# An antibody Fv against a BolA/IbaG family protein

## The starting design and its site

The starting design was an antibody Fv directed at a BolA/IbaG family iron-sulfur metabolism protein from Sphingomonadales.

Target: MTVAQEMETLLKGAFAPSKLEIINDSAKHSGHSGDDGSGESHFTIVIESEHFSGVSRLNRQRKINGALGDIPGQRVHALAIKASAPDE

Starting design: VH: QVQLVQSGAEVKKPGASVKVSCKASGYTFTYYPINWVRQAPRQGLEWMGMIFPASGKARYAQKFKDRVTMTRDTSTSTVYMELSSLRSEDTAVYYCARLISEFLDDFKEYWGQGTLVTVSS VL: DIVMTQTPLSLSVTPGQPASISCRSSESLVSSYHVTWLYWYLHKPGQPPQLLIYLVSYRASGVPDRFSGSGSGTDFTLKISRVEAEDVGVYYCMQSLKLPYTFGGGTKVEIK

Folding the sequences together gives this model.
């Protein structure tokens, strides 16, 4: 699996999101980003889940980092998180 | 180590309600949704809905949304499924489950032992 | 809702012989990240459902290698290379691409 595929699996498992975008920001070169993790250092996650209703921005980030295991900081150098609830 | 332990079997009359409990242990209760799945005799598996313990929000299959309520108690790490206006076709074994594993390396699911609910006149 | 259709409804299999179960979805189970959200379960009376295969073809922990899954898009197959007595039960496919999660109607496997 690519890092994006692993993140989709983990984030769907934890949050059953109504919206999920996993954007590879490290693949800025003209599509030379391959499979197998080539250029997989920077990602943006946009996620919407009922899980986040009434949950603080800080706790949303903690839960997302918890769901992603060792991917943040070890396999991905930079991860931006945009987490929302459907009712906000 | 992860366990989901359900309340015992119930016998109910048509028109009554039933509330089944599911106590979670061995993981951080608020991190993962709990699903409810049932099986009626001679019928297949049917997903009823899920609850997000952190927010207390739930998502229901359309078939059940007018009769099912899912709640949780974070202090006891317990979720509840209440089904109202019971009919004989609601006779089933009801399961709680954590359907998606927290770790990809062994991809495990965790299911409660099941709770038989019998609806008879 | 995504409709999951299994065939056949039942199989009677001589021990040691192969079995094959088909599952079709009413829409593609492939995400925009090319993950295919298809699962196979075995359900024996008196026990919770047991996950056999996740994401089309990955065997769950402790599942014997005589079980294999394949397919793509909307068409999926579970194969048992040599059926054993312990494999008796009802097999279900399930999708988790979209809520509500939906199961196939089941395929009963018996020993002949």

All structures and effects on binding were computed, and none was measured. Numbering runs sequentially along each chain, with binder residues marked heavy or light.

The light chain lay along a target helix. Light Val35 and Trp37 covered target Gln5, Glu8, Thr9 and Lys12, light Ser31 hydrogen-bonded to target Glu8, and the backbones of light Ser96 and Leu97 bonded to target Lys12. Light Tyr33 reached across to a strand at target Ile22.

The heavy chain sat around the end of that helix, with CDR-H1 on target Ala14 and heavy Ile100 of CDR-H3 on target Gly13. CDR-H2 spread over target Ala16, Glu50, His51 and Ser53 and extended to target Asp87.

Each variant was compared with the reference, the best design up to that point.

## CDR-H1 at the end of the helix

As long as heavy P33S was included, the binder was predicted to underperform the reference by a wide margin. The proline had rested on target Ala14, and the serine variant could not be placed reliably. Serine probably gave up both a small nonpolar surface and the ring's restraint on the loop.

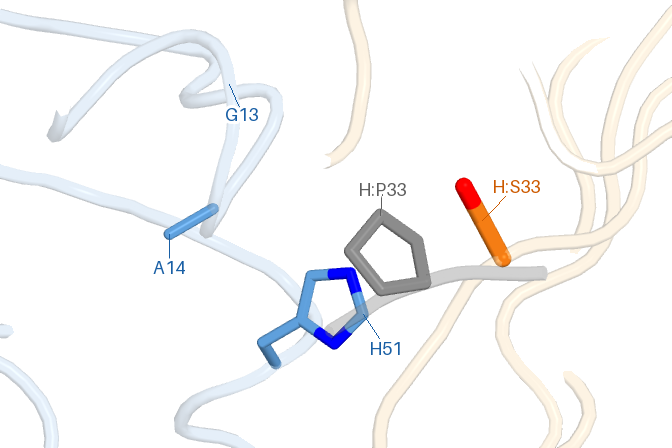
Heavy P33S near target Gly13, Ala14 and His51, with the old side chain gray, the new one orange and target residues blue. The close-ups each come from a single predicted structure, whose polar contacts are dashed; a bond that most other predictions lack is treated as absent in the text.

As a result of heavy Y32H, much of the predicted affinity was lost. The tyrosine had also lain against target Ala14, and histidine yielded no dependable complex. A smaller, more polar ring may have been a poor cover for the alanine's methyl group.

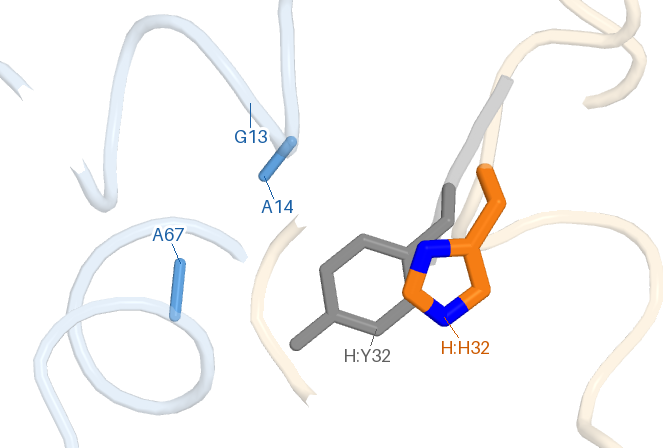
Heavy Y32H with target Gly13, Ala14 and Ala67.

Where heavy T30L was made, modelled affinity fell steeply, and the binding geometry became uncertain. The threonine had bonded to target His51 through its backbone, which leucine also has, so that contact alone did not explain the loss. The site may have needed a short, polar side chain.

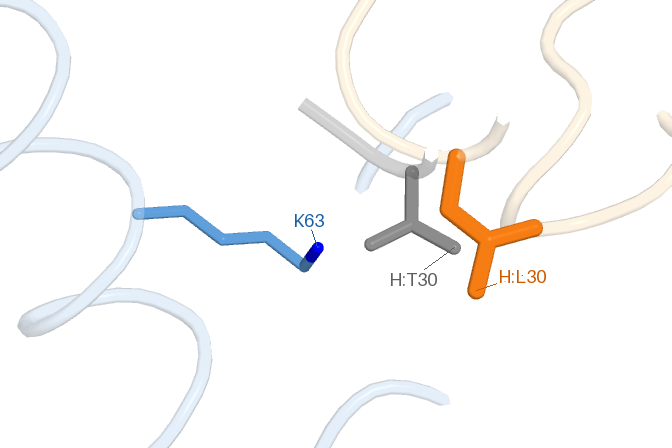
Heavy T30L beside target Lys63.

## The aromatic residues of CDR-L1 and CDR-H2

With light Y33W included, the binder was expected to fall far behind the reference. The tyrosine had packed against target Glu8 and Ile22, bonding to target Gln5 through its backbone and to the backbone of target Ile22 through its hydroxyl. Tryptophan gave no trustworthy placement, perhaps because it is bulkier and lacks that hydroxyl.

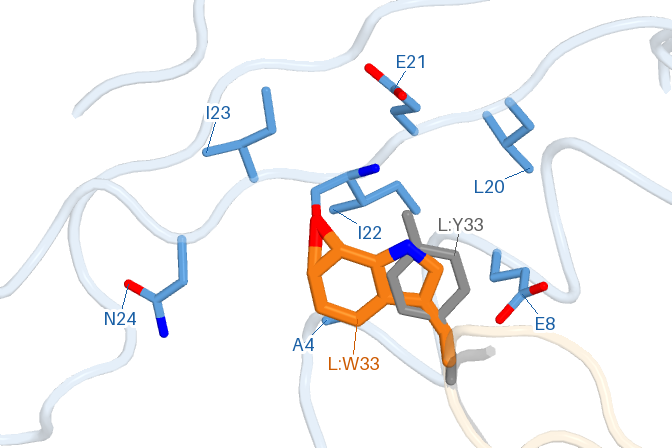
Light Y33W among target Ala4, Glu8 and Leu20 through Asn24.

Heavy F52Y resulted in a large loss of computed affinity. The phenylalanine had nestled among target Ala16, Glu50 and His51, whereas the tyrosine's contacts could not be established. Only a hydroxyl was added, which suggested that the ring's tip had no room or no partner for a polar group.

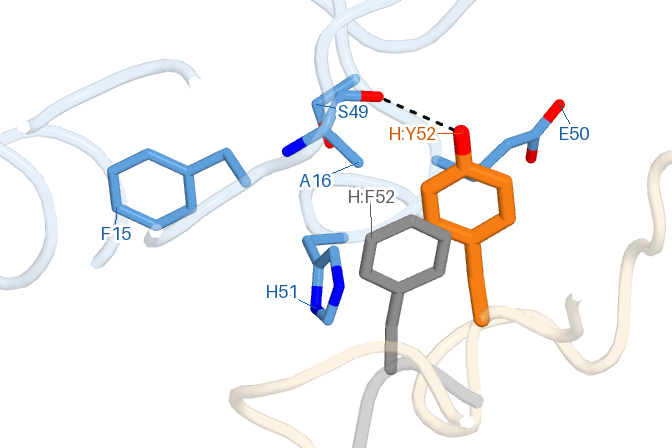
Heavy F52Y with target Ala16, Glu50 and His51.

Where light W37Q was made, predicted affinity dropped sharply. The indole had spanned target Glu8, Thr9 and Lys12, and without it no convincing arrangement emerged. Even charged helix residues offer carbon-rich stems for packing, and glutamine was probably too narrow to cover them.

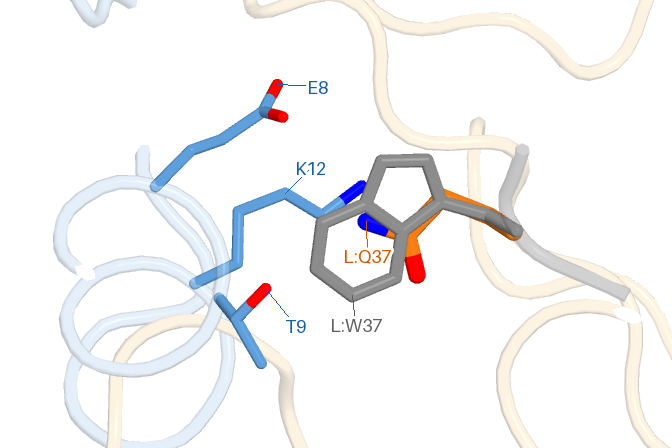
Light W37Q overlaid on the reference pose, with target Glu8, Thr9 and Lys12.

As long as it carried light Y33D, the binder was predicted to trail the reference badly. The ring had bridged the target's helix and strand, and the aspartate variant had no well-defined position. Aspartate was probably too short to reach target Ile22 and may also have been repelled by target Glu8.

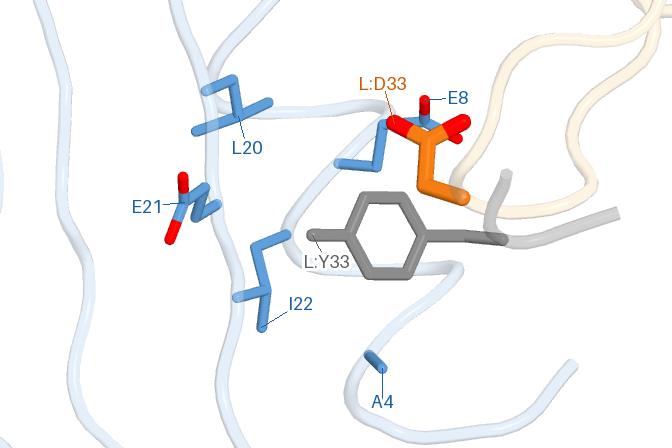
Light Y33D overlaid on the reference pose, with target Glu8, Glu21 and Ile22.

## Around the target's acidic side chains

As a result of heavy R59H, modelled affinity was greatly reduced. The arginine had only grazed target Glu50, yet histidine left the complex in doubt. So slight a contact explained little, although a positive charge near the glutamate may have mattered.

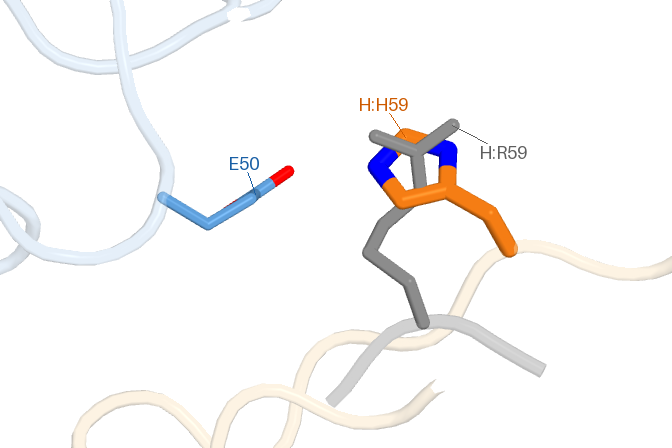
Heavy R59H beside target Glu50.

Where heavy K57N was made, computed affinity fell a long way. The lysine had run along target Glu50 and Ser53 to form a salt bridge with target Asp87. No reliable structure was obtained with asparagine, which presumably lacked both the reach and the charge for that role.

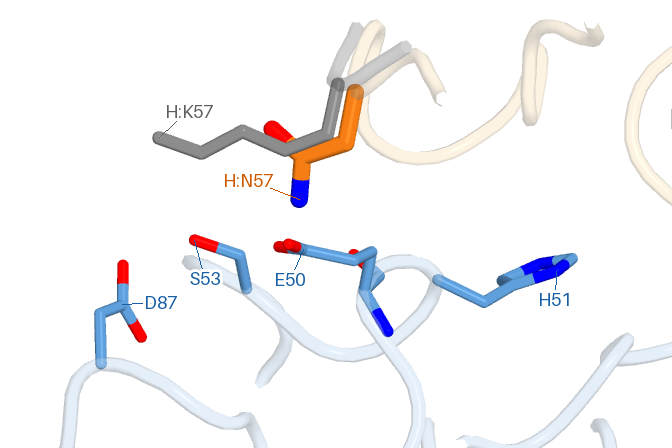
Heavy K57N overlaid on the reference pose, with target Glu50, Ser53 and Asp87.

With heavy F52R in place, the binder was expected to bind far more weakly than the reference. The ring's packing against target Ala16, Glu50 and His51 gave way to an unresolved interface. Taken with the tyrosine variant, this implied a preference for a nonpolar ring despite the neighboring glutamate.

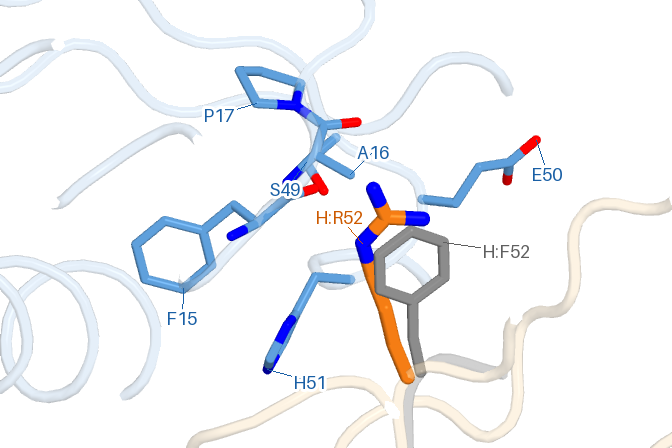
Heavy F52R overlaid on the reference pose, with target Ala16, Glu50 and His51.

Light W37E cost the binder much of its predicted affinity. Glutamate could in principle have paired with target Lys12, but no credible pose supported this. Like glutamine, it removed the broad cover over target Glu8, Thr9 and Lys12, the likely common cause of both losses.

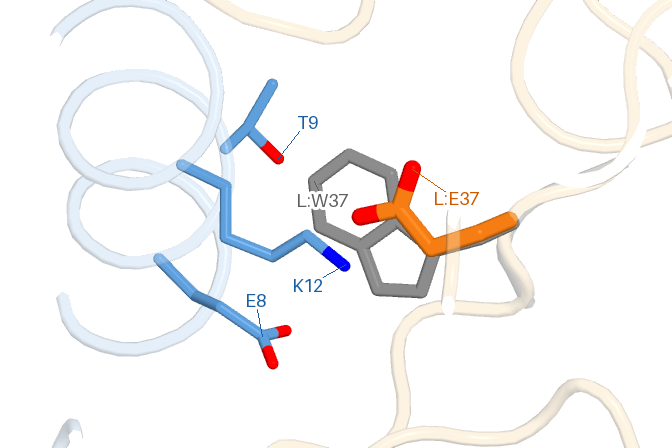
Light W37E overlaid on the reference pose, with target Glu8, Thr9 and Lys12.

Where heavy R59W was made, modelled affinity declined severely. The arginine's glancing contact with target Glu50 had no identifiable replacement, since the variant's placement was uncertain. Both rings tried here lacked arginine's flexibility and dependable charge, a possible explanation that the contacts could not confirm.

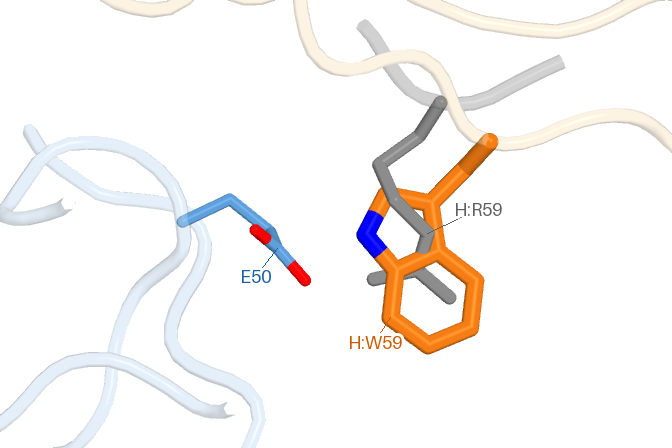
Heavy R59W beside target Glu50.

## The tip of CDR-L1

As long as light Y33K was included, predicted binding stayed far below that of the reference, still the starting design. Lysine offered a charge complementary to target Glu8 but produced no settled complex. With tryptophan and aspartate also disfavored, the link to target Ile22 appeared to need tyrosine's particular ring and hydroxyl.

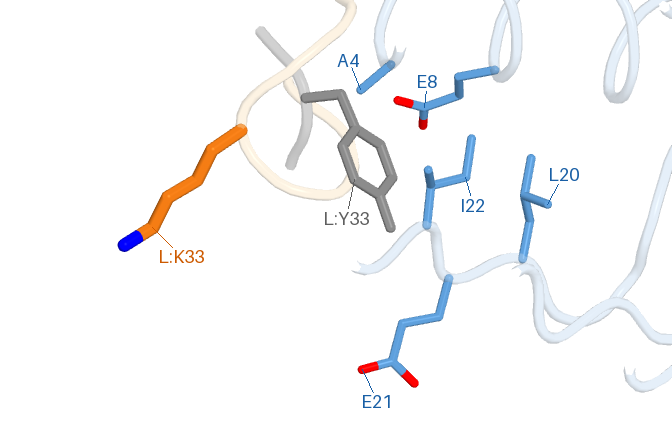
Light Y33K with target Glu8, Glu21 and Ile22.

As a result of light H34G, predicted affinity was gained, and this variant became the reference. Histidine and glycine each merely brushed target Gln5, so direct contacts did not account for the gain. Glycine permits backbone angles that other residues resist, and it may have eased the turn next to light Tyr33.

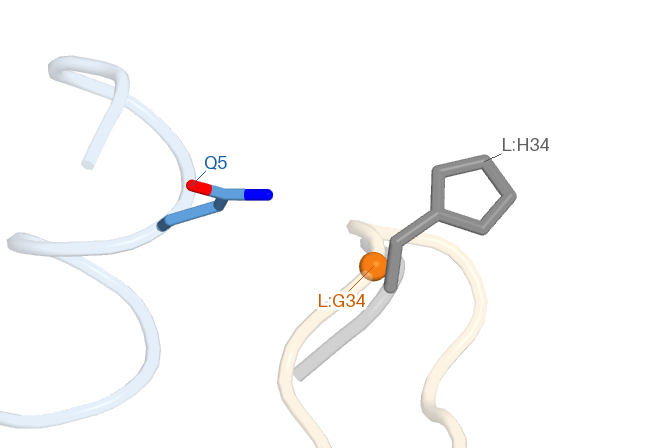
Light H34G beside target Gln5.

## CDR-H3 and CDR-H1 along the helix

Where heavy I100G was added, computed affinity climbed steeply, and the substitution was carried forward with light H34G. The isoleucine had touched target Gly13 in the starting design but held no consistent contact in the reference, and neither did the glycine. The new contacts lay farther along CDR-H3, where heavy Glu102 met target Leu10 and heavy Phe107 met target Thr9. Removing a branched side chain probably let the loop settle against the helix.

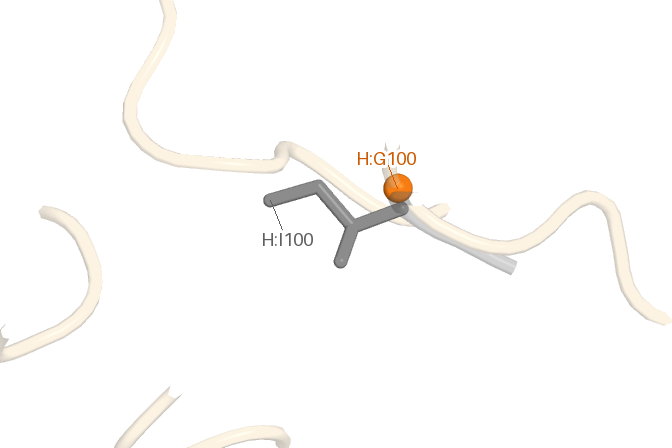
Heavy I100G, with no target residue near enough to be drawn.

With heavy Y31N included, the binder was predicted to outbind the doubly substituted reference, and it took that design's place. The tyrosine had only skimmed target Ala14, His51 and Lys63, whereas asparagine hydrogen-bonded to that lysine. A compact amide, whose oxygen can accept a bond from an amino group, seemed to suit the site better than a loosely held ring.

Shifts elsewhere may also have contributed. Heavy Leu104 came to rest on target Glu6 and Thr9, and light Tyr33 on target Glu21. Meanwhile heavy Glu102, Phe103 and Phe107 let go of target Leu10, Met1 and Thr9, respectively.

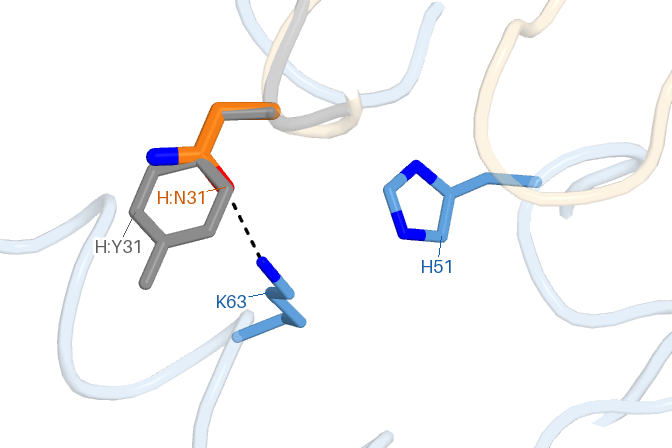
Heavy Y31N with target His51 and Lys63.

As a result of heavy P33G, a large share of the modelled affinity was lost, and the proline was retained. Glycine gave up the packing against target Ala14 and made only faint contact with target His51. Heavy Thr30 lost a hydrogen bond to target Lys63, heavy Tyr32 left target Gly13, and heavy Ala54 left target His51. A new salt bridge from heavy Lys57 to target Glu50 and a bond from light Tyr33 to the backbone of target Leu20 did not compensate. Together with the serine variant, this suggested that proline both supplied a contact and positioned its neighbors.

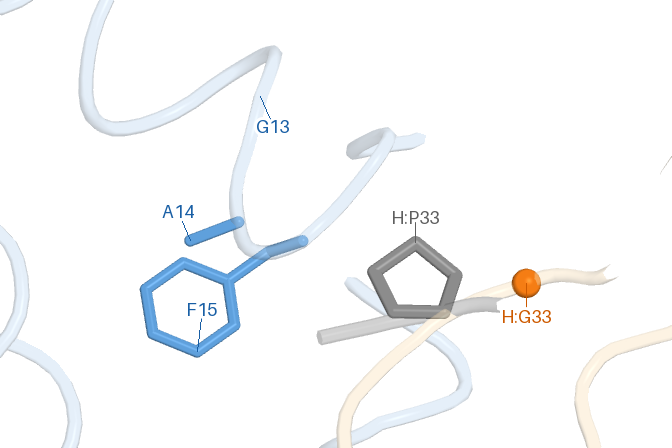
Heavy P33G with target Gly13, Ala14 and Phe15.

## The interface as a whole

The best design combined light H34G, heavy I100G and heavy Y31N. Its complex was modelled with confidence, and it was predicted to bind far better than the starting design.

Final design: VH: QVQLVQSGAEVKKPGASVKVSCKASGYTFTNYPINWVRQAPRQGLEWMGMIFPASGKARYAQKFKDRVTMTRDTSTSTVYMELSSLRSEDTAVYYCARLGSEFLDDFKEYWGQGTLVTVSS VL: DIVMTQTPLSLSVTPGQPASISCRSSESLVSSYGVTWLYWYLHKPGQPPQLLIYLVSYRASGVPDRFSGSGSGTDFTLKISRVEAEDVGVYYCMQSLKLPYTFGGGTKVEIK

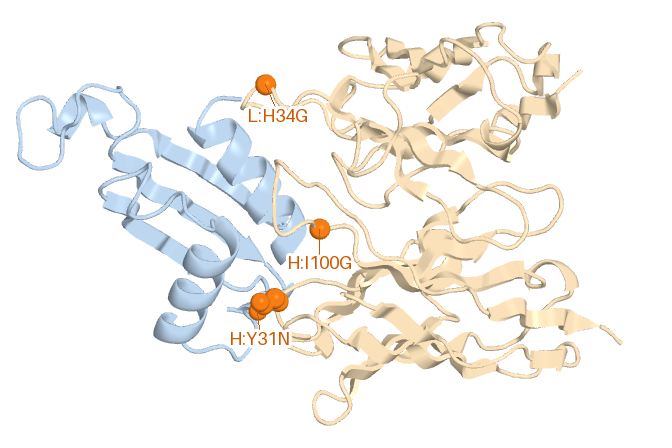
The final complex, with the target pale blue, the binder pale orange and side chains that differ from the start as orange spheres.

The predictions favored closely fitted aromatic residues: tyrosine at light 33 between target Glu8 and Ile22, tryptophan at light 37 across the helix, and phenylalanine at heavy 52 among target Ala16, Glu50 and His51. They also favored heavy Tyr32 and Pro33 over target Ala14. The preferred polar partners were short hydrogen-bonding residues, heavy Thr30 and Asn31, for target Lys63, and long cationic ones, heavy Lys57 and Arg59, for the acidic region of target Glu50 and Asp87.

Glycine was favored at light 34 and heavy 100, where the larger side chains had made little steady contact, but not at heavy 33, where proline packed against the target. The predictions argued against reshaping the well-packed rings, trading them for charges that merely looked complementary, putting a larger nonpolar residue at heavy 30, or removing the positive charges at heavy 57 and 59.